# An antibody Fv against a MIP18 family-like protein

The binder covers two neighboring patches on a MIP18 family-like domain-containing protein from Acidimicrobiales. CDR-H1 and CDR-H2 lie over a surface built around a tryptophan, a tyrosine and a proline, while CDR-H3 follows exposed backbone toward a charged edge that also meets VL. All structures and binding outcomes here are computed predictions, not measurements.

Target: MSAPITGGETFSLASESAVVNATWSALSTVYDPELCLDVVSLGLVYDVRGNDTEVHVELTLTTPGCPASESLPAMARAAISEALGNKVAVDVRVVWDPPWSPAMMTETAARSLGFRGR

Starting design: VH: EVQLLESGGGLVQPGGSLRLSCAASGFSFRISAMSWVRQAPGKGLEWVSSILRGSSGIYYADSVKGRFTISRDNSKNTLYLQMNSLRAEDTAVYYCARLNDPDLYGYGQEHVWGQGTTVTVSS VL: QAVLTQPASLSASPGASASLTCTLRSGISVGSYDIYWYQQKPGSPPQYLLRYYSDSIKQQGSGVPSRFSGSKDASANAGILLISGLQSEDEADYYCMIFHSNLVVFGGGTKLTVL

The two are predicted to dock like this:
């Protein structure tokens, strides 16, 4: 029989940098124009790394070569620069590995797009 | 086929250190939330630590905070747990698990468990 | 007290149904959580069974028989794992789990005995 929760609580996170947190928040305002959902909920943001002077983002796209989605990296860079105050160098790269799939979305995003089951 | 294989367990003295590894295959490791969960002999499951994709979050149970460090090497598809200042109560089977939260990412991914590696802390 | 409470043991007959409960503490509502369930047999790692949020938002693990299903009892503030048509191989430890405040929280587990 296990005791009441004593090891399941955490009172501190391994600190996420303020730059990384602001970058994730900024990316949540960047919407895919075809799907009308933000890139974070769609599971398009694969990595965010950074410090007080630079941030690096790996972003994927739902469909290679779709004209509407070709603007997403520029939109992401603009949103991040606006949030961070242009003193932070912003690098947004498009990556294709792994290929994106609908299973990478949040549950709420998947429901919004009509995906049911797996 | 999704697989998680832990290694690095063994017998260690109290106050000692040990590093566990978990080799992942069959899925996109670098974008997956990964966890360590342990089970003391005859006891239930106890969450130890989780690391989200990228640099988005690292969390520890109070019982290990300050002594254990979770990390990942995405180029090697490997999850690590560095365990320092080990105590007798850290004796357990340590499982590597993919435990994604569908509210955050990966609604279609199932949870997956490794085979476990045994850590015994004894004087 | 404990975030999740499970009875330590439960017995049921072959062919019958078993309802395994996972009760959330006061102050948090079962309606707000995905409830995850795992089966563990002696000497083996846990195996994912299913998650249940609602009848329209749920997931059955690959290869998990349909006689395993999830539900919730709002009046008891509990998640439920229902196992119908009990078979001898269903004898195992069963754990529930939720994500709570960005943490992974397990129940204490229920040992199911099939008599």
């Amino acid at each position: 029989m296990s005791a009441p929760i004593t090891g399941g609580e955490t009172f501190s996170l391994a600190s996420e940098s303020a730059v990384v947190n602001a970058t994730w928040s900024a990316l949540s305002t960047v919407y895919d124009p075809e799907l009308c959902l933000d890139v974070v909920s769609l599971g398009l943001v694969y990595d965010v790394r950074g410090n007080d002077t630079e941030v690096h983002v790996e972003l994927t796209l739902t469909t290679p070569g779709c004209p509407a989605s070709e603007s997403l990296p520029a939109m992401a860079r603009a949103a991040i620069s606006e949030a961070l105050g242009n003193k932070v160098a912003v690098d947004v790269r498009v990556v294709w590995d792994p290929p994106w799939s609908p299973a990478m979305m949040t549950e709420t995003a998947a429901r919004s797009l009509g995906f049911r089951g797996r | 086929e999704v697989q998680l294989l832990e290694s690095g367990g063994g017998l260690v003295q109290p106050g000692g250190s040990l590093r566990l590894s978990c080799a992942a295959s069959g899925f996109s490791f670098r974008i997956s939330a990964m966890s360590w969960v342990r089970q003391a002999p005859g006891k239930g499951l106890e969450w130890v630590s989780s690391i989200l994709r990228g640099s988005s979050g690292i969390y520890y149970a109070d019982s290990v905070k300050g002594r254990f460090t979770i990390s990942r090497d995405n180029s090697k598809n490997t999850l690590y747990l560095q365990m320092n200042s080990l105590r007798a109560e850290d004796t357990a089977v340590y499982y590597c698990a993919r435990l994604n939260d569908p509210d955050l990412y990966g609604y279609g991914q199932e949870h997956v468990w490794g085979q476990g590696t045994t850590v015994t802390v004894s004087s | 007290q404990a975030v999740l409470t499970q009875p330590a043991s439960l017995s049921a007959s072959p062919g019958a149904s078993a309802s395994l409960t996972c009760t959330l503490r006061s102050g948090i509502s079962v309606g707000s959580y995905d409830i995850y369930w795992y089966q563990q047999k002696p000497g083996s790692p846990p195996q994912y069974l299913l998650r249940y949020y609602s009848d329209s938002i749920k997931q059955q693990g690959s290869g998990v028989p349909s006689r395993f299903s999830g539900s919730k009892d709002a009046s008891a503030n509990a998640g439920i794992l229902l196992i119908s048509g009990l078979q001898s191989e269903d004898e195992a430890d069963y754990y529930c789990m939720i994500f709570h405040s960005n943490l992974v929280v397990f129940g204490g587990g229920t040992k199911l005995t099939v008599l």

Numbering is sequential along each chain. Binder residues are marked VH or VL; unmarked residues belong to the target.

## The outer loops and the VL edge

Round 1 combines VH S56D, at a CDR-H2 serine resting on W24, with VL R51D, at a framework arginine salt-bridged to E107 and close to R118. In this binder, the pair sharply reduces predicted binding. No reliable pose emerges, possibly because one carboxylate faces an aromatic ring and the other faces an acid.

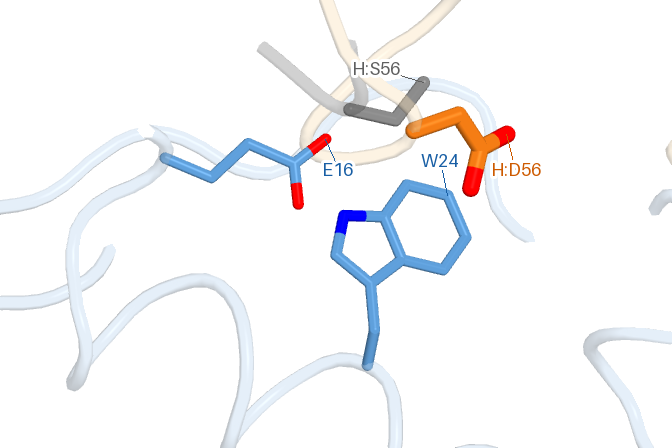
VH S56D laid onto the earlier pose, with the old side chain gray, the new one orange and target E16 and W24 blue. Dashes in these pictures mark polar contacts in a single prediction; the discussion ignores those that don't recur across predictions.

Round 2 makes VH S28R, VH D103N and VL L103I. The serine touches P98, the aspartate grazes T106, and the leucine has no lasting contact. With these applied, binding is predicted to be reduced. The pose is uncertain, so contacts cannot identify the cause.

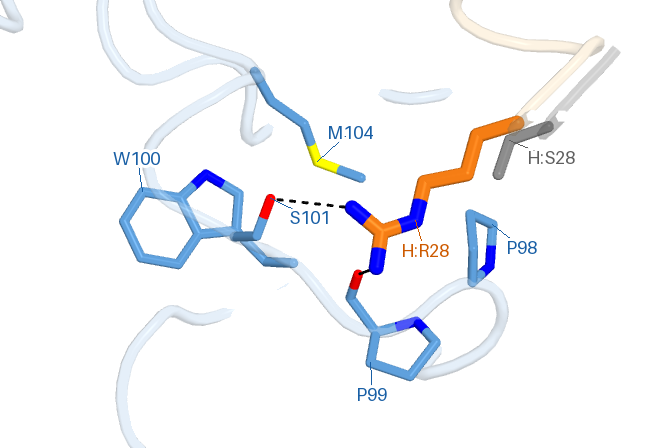
VH S28R with target P98, P99, W100, S101 and M104.

## CDR-H3 along the target backbone

Round 3 tries VH G106I, where glycine forms backbone hydrogen bonds with M104 and M105. The substitution seems to diminish modeled affinity. The variant has no dependable pose; a branched side chain may hinder the close approach of the two backbones.

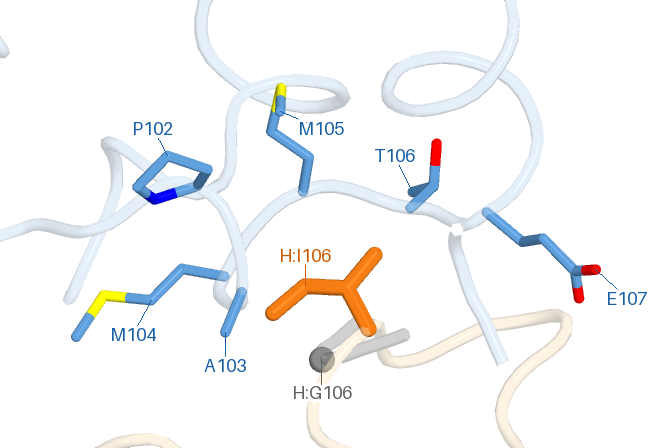
VH G106I with the target stretch from P102 to E107.

Round 4 tests VH Y107S. The tyrosine contacts P102, A103, M105, T106, E107, A110 and R118. Against the best design so far, still the starting one, the substitution lowers predicted affinity. Serine keeps the backbone bonds to A103 and M105 but packs against only T106 and E107, and VH S56 leaves W24 as the pose shifts. Backbone bonding apparently cannot replace the ring's broad coverage.

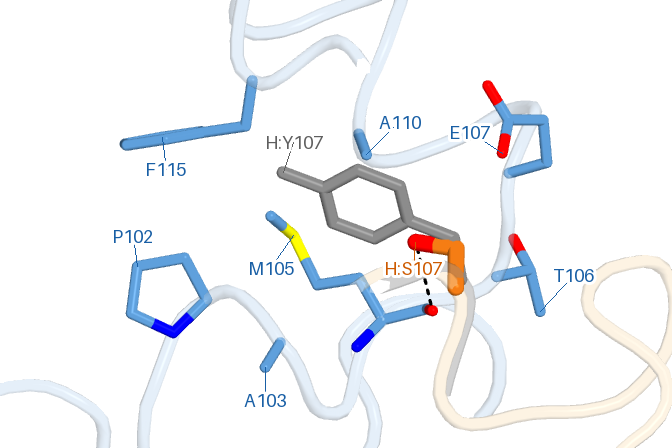
VH Y107S with target P102, A103, M105, T106, E107 and A110.

## Around W24 and Y46

Round 5 introduces VH S56Y at the serine lying against W24. The substitution is predicted to make the Fv bind better, and it is carried forward. Tyrosine reaches both W24 and V40, although VH Y107 loses T106 in the adjusted pose. The larger ring probably buries more of this hydrophobic patch.

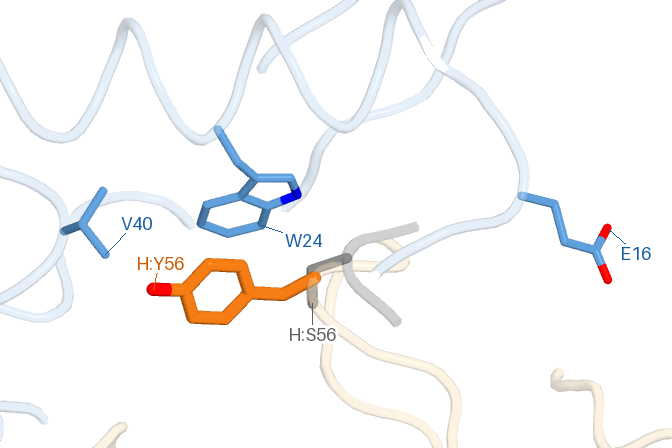
VH S56Y with target E16, W24 and V40.

Round 6 pairs VH I58V in CDR-H2 with VH Y105I in CDR-H3. The isoleucine brushes T6, and the tyrosine sits against G43 and M104. In this variant, modeled recognition is poorer than in the best design so far. Both new residues make only glancing contacts, and VH Y107 loses P102. Reduced packing may be responsible, though neither substitution is isolated.

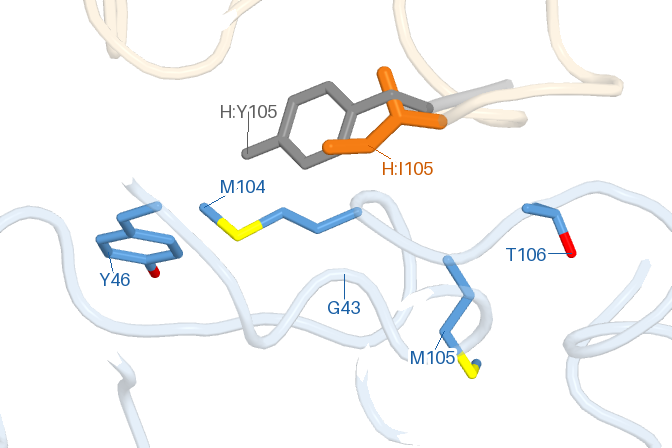
VH Y105I with target G43, Y46, M104, M105 and T106.

Round 7 makes VH R53W in CDR-H2, where arginine lies against W24 and hydrogen-bonds to the V45 backbone. In this binder, the substitution greatly reduces predicted binding. Tryptophan keeps the V45 bond but loses W24, and VH G108 loses its backbone bond to A103. A flexible arginine may reach both partners where a rigid ring cannot.

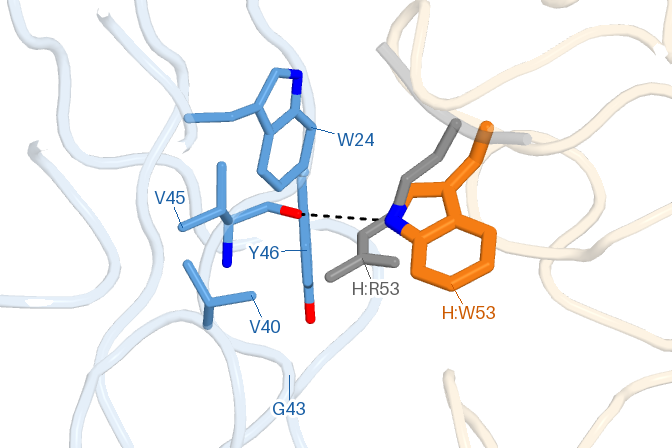
VH R53W with target W24, V40, G43, V45 and Y46.

Round 8 combines VH I31D and VH G54V. The CDR-H1 isoleucine covers Y46 and P98, and the CDR-H2 glycine hydrogen-bonds to W24 through its backbone. With both applied, binding is expected to be much reduced. No trustworthy pose remains. Charge on a hydrophobic patch and crowding at the glycine are both plausible causes.

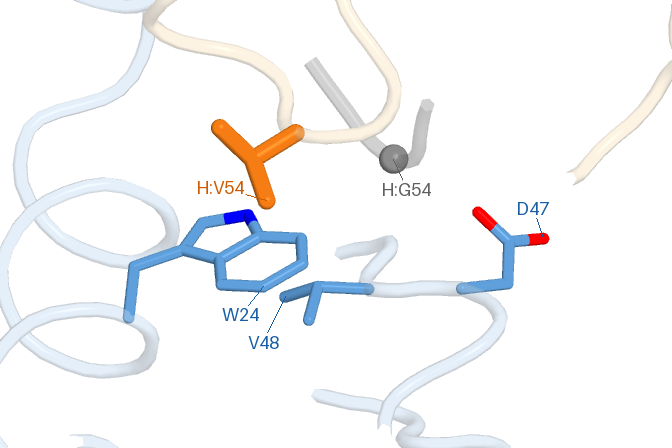
VH G54V laid onto the earlier pose, with target W24, D47 and V48.

## CDR-H3 side chains

Round 9 brings VH D103E, VH L104T and VH G108L. The first two positions skim T106, while the glycine has a backbone bond to A103. The set seems to enhance computed affinity, and all three are kept. VH E103 hydrogen-bonds to T108, VH T104 still skims T106, and VH L108 meets A103 and R118. VH Y107 loses P102 but regains T106 and bonds to the R116 backbone. Longer reach may help, though no single substitution can be credited.

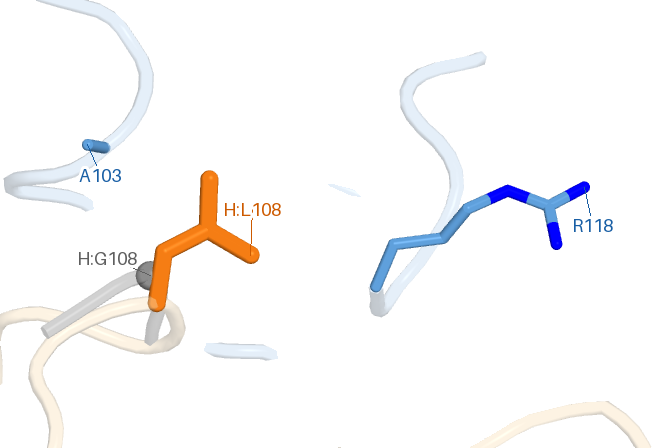
VH G108L with target A103 and R118.

Round 10 joins VH L99I, at a position without stable target contact, to VH Y105I, at the tyrosine against G43 and M104. Relative to the best design so far, the pair raises predicted affinity, and both are retained. The pose shifts: VH I105 reaches W24, VH R53 gains Y46, VH E103 gains E107 and VH Y107 gains M104. Meanwhile VH R30 leaves Y46 and VH G106 loses both backbone bonds. Since VH Y105I also appears in round 6, its effect probably depends on the surrounding sequence.

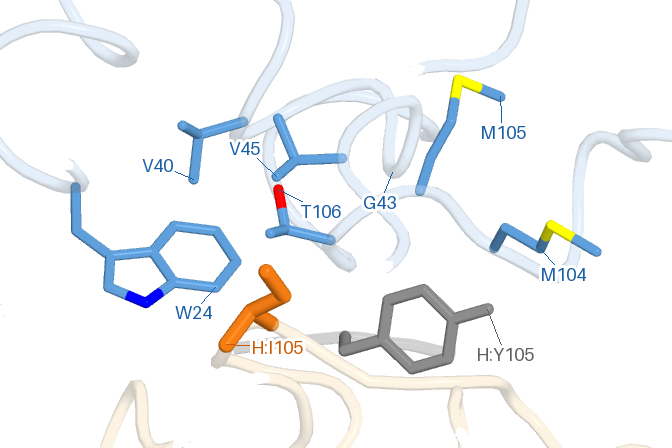
VH Y105I with target W24, V40, G43, V45 and M104.

## CDR-H2 and the E107 edge

Round 11 makes VH R53K, VH P102R and VH E103H. The arginine contacts W24, V45 and Y46, the proline shares a backbone bond with E107, and the glutamate lies against E107 despite their like charges. The trio is predicted to make the Fv bind far worse. With no credible pose, disruption of both patches is only a guess.

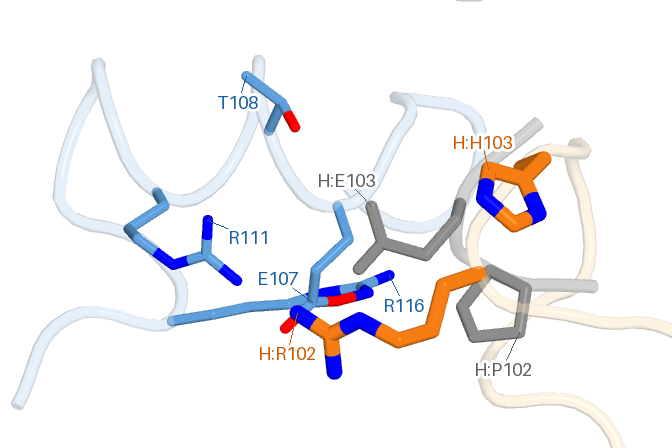
VH E103H and VH P102R laid onto the earlier pose, with target E107, T108, R111 and R116.

Round 12 tries VH Y56S and VH E103Y, at residues touching W24 and E107 respectively. In this variant, computed recognition is far poorer than in the best design so far. The pose moves, yet serine still meets W24, and the new tyrosine contacts E107 and hydrogen-bonds to R111. These contacts do not explain the drop, though round 5 suggests that losing the ring at VH 56 contributes.

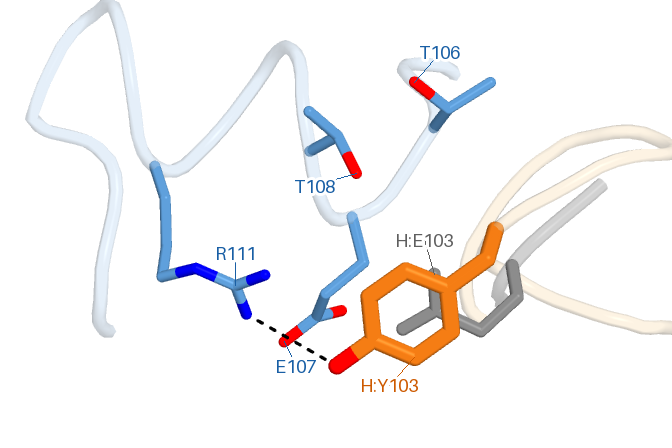
VH E103Y with target T106, E107, T108 and R111.

Round 13 pairs VH S28G, at the serine on P98, with VH Y56I, at the tyrosine on W24. In this binder, they strongly reduce modeled binding. Glycine hardly reaches P98, while isoleucine retains W24. VH G106 recovers its backbone bonds and VH I105 gains G43, but VH R53 loses Y46 and VH Y107 loses M104. That exchange may be unfavorable, and either substitution could drive it.

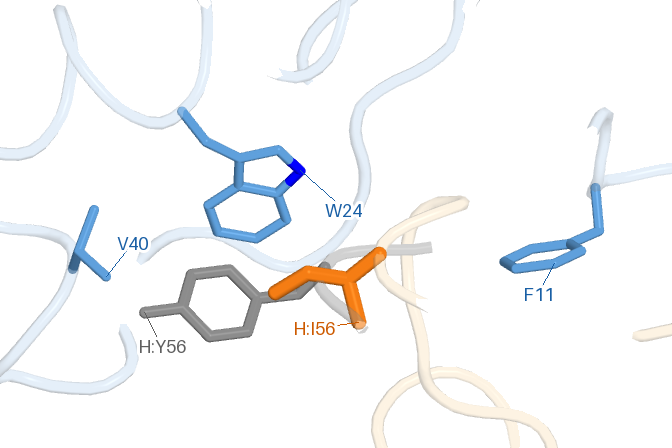
VH Y56I with target F11, W24 and V40.

Round 14 restores three starting residues through VH Y56S, VH E103D and VH I105Y. The outgoing tyrosine and isoleucine touch W24, and the glutamate touches E107. Together they seem to diminish predicted affinity greatly. Serine still contacts W24, but the other two only graze the stretch around T106. VH G106 regains its M105 bond while VH L108 loses its backbone bond to A103. Thinner coverage of W24 is a likely contributor.

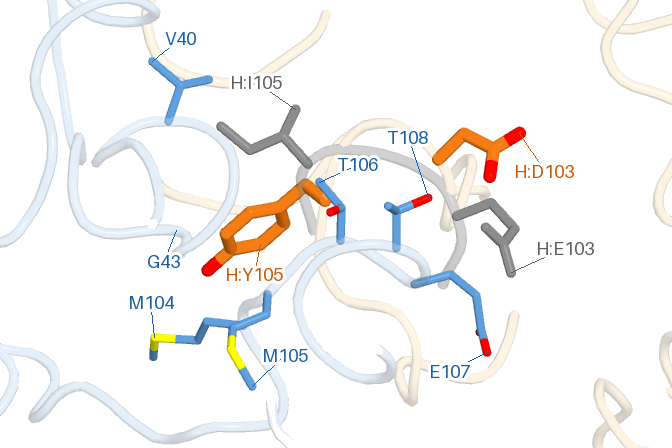
VH I105Y and VH E103D with target G43, M104, M105, T106 and E107.

## The whole interface

The best design overall comes from round 10 and is predicted to bind far better than the start, with a confidently modeled interface. It carries VH S56Y, VH L99I, VH D103E, VH L104T, VH Y105I and VH G108L.

Final design: VH: EVQLLESGGGLVQPGGSLRLSCAASGFSFRISAMSWVRQAPGKGLEWVSSILRGSYGIYYADSVKGRFTISRDNSKNTLYLQMNSLRAEDTAVYYCARINDPETIGYLQEHVWGQGTTVTVSS VL: QAVLTQPASLSASPGASASLTCTLRSGISVGSYDIYWYQQKPGSPPQYLLRYYSDSIKQQGSGVPSRFSGSKDASANAGILLISGLQSEDEADYYCMIFHSNLVVFGGGTKLTVL

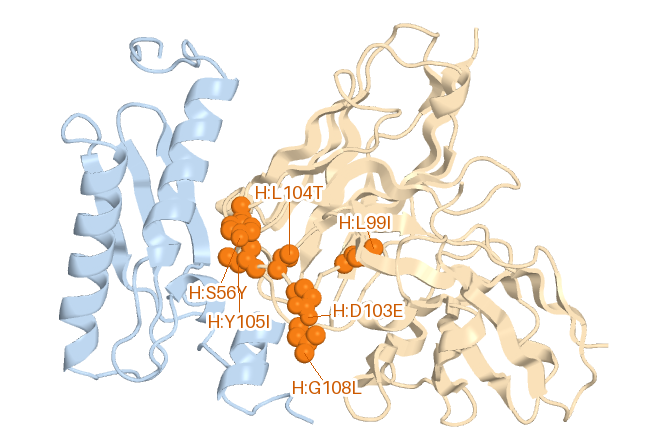
The final complex, with the target pale blue, the binder pale orange and side chains that differ from the start as orange spheres.

The predictions favor surrounding W24 with tyrosine at VH 56, arginine at VH 53 and, in the final CDR-H3 context, isoleucine at VH 105. Beside them, hydrophobic VH I31 covers Y46 and P98, and VH R30 forms a salt bridge with E58. Along A103 to E107, they favor glycine at VH 106 and a broad ring at VH 107. Glutamate at VH 103 and leucine at VH 108 are supported only as part of a set.

The clearest changes to avoid, each tested alone, are tryptophan at VH 53, isoleucine at VH 106 and serine at VH 107. Combined substitutions also argue, less directly, against acids at VH 31, VH 56 and VL 51, added bulk at VH 54, and giving up the VH 56 ring.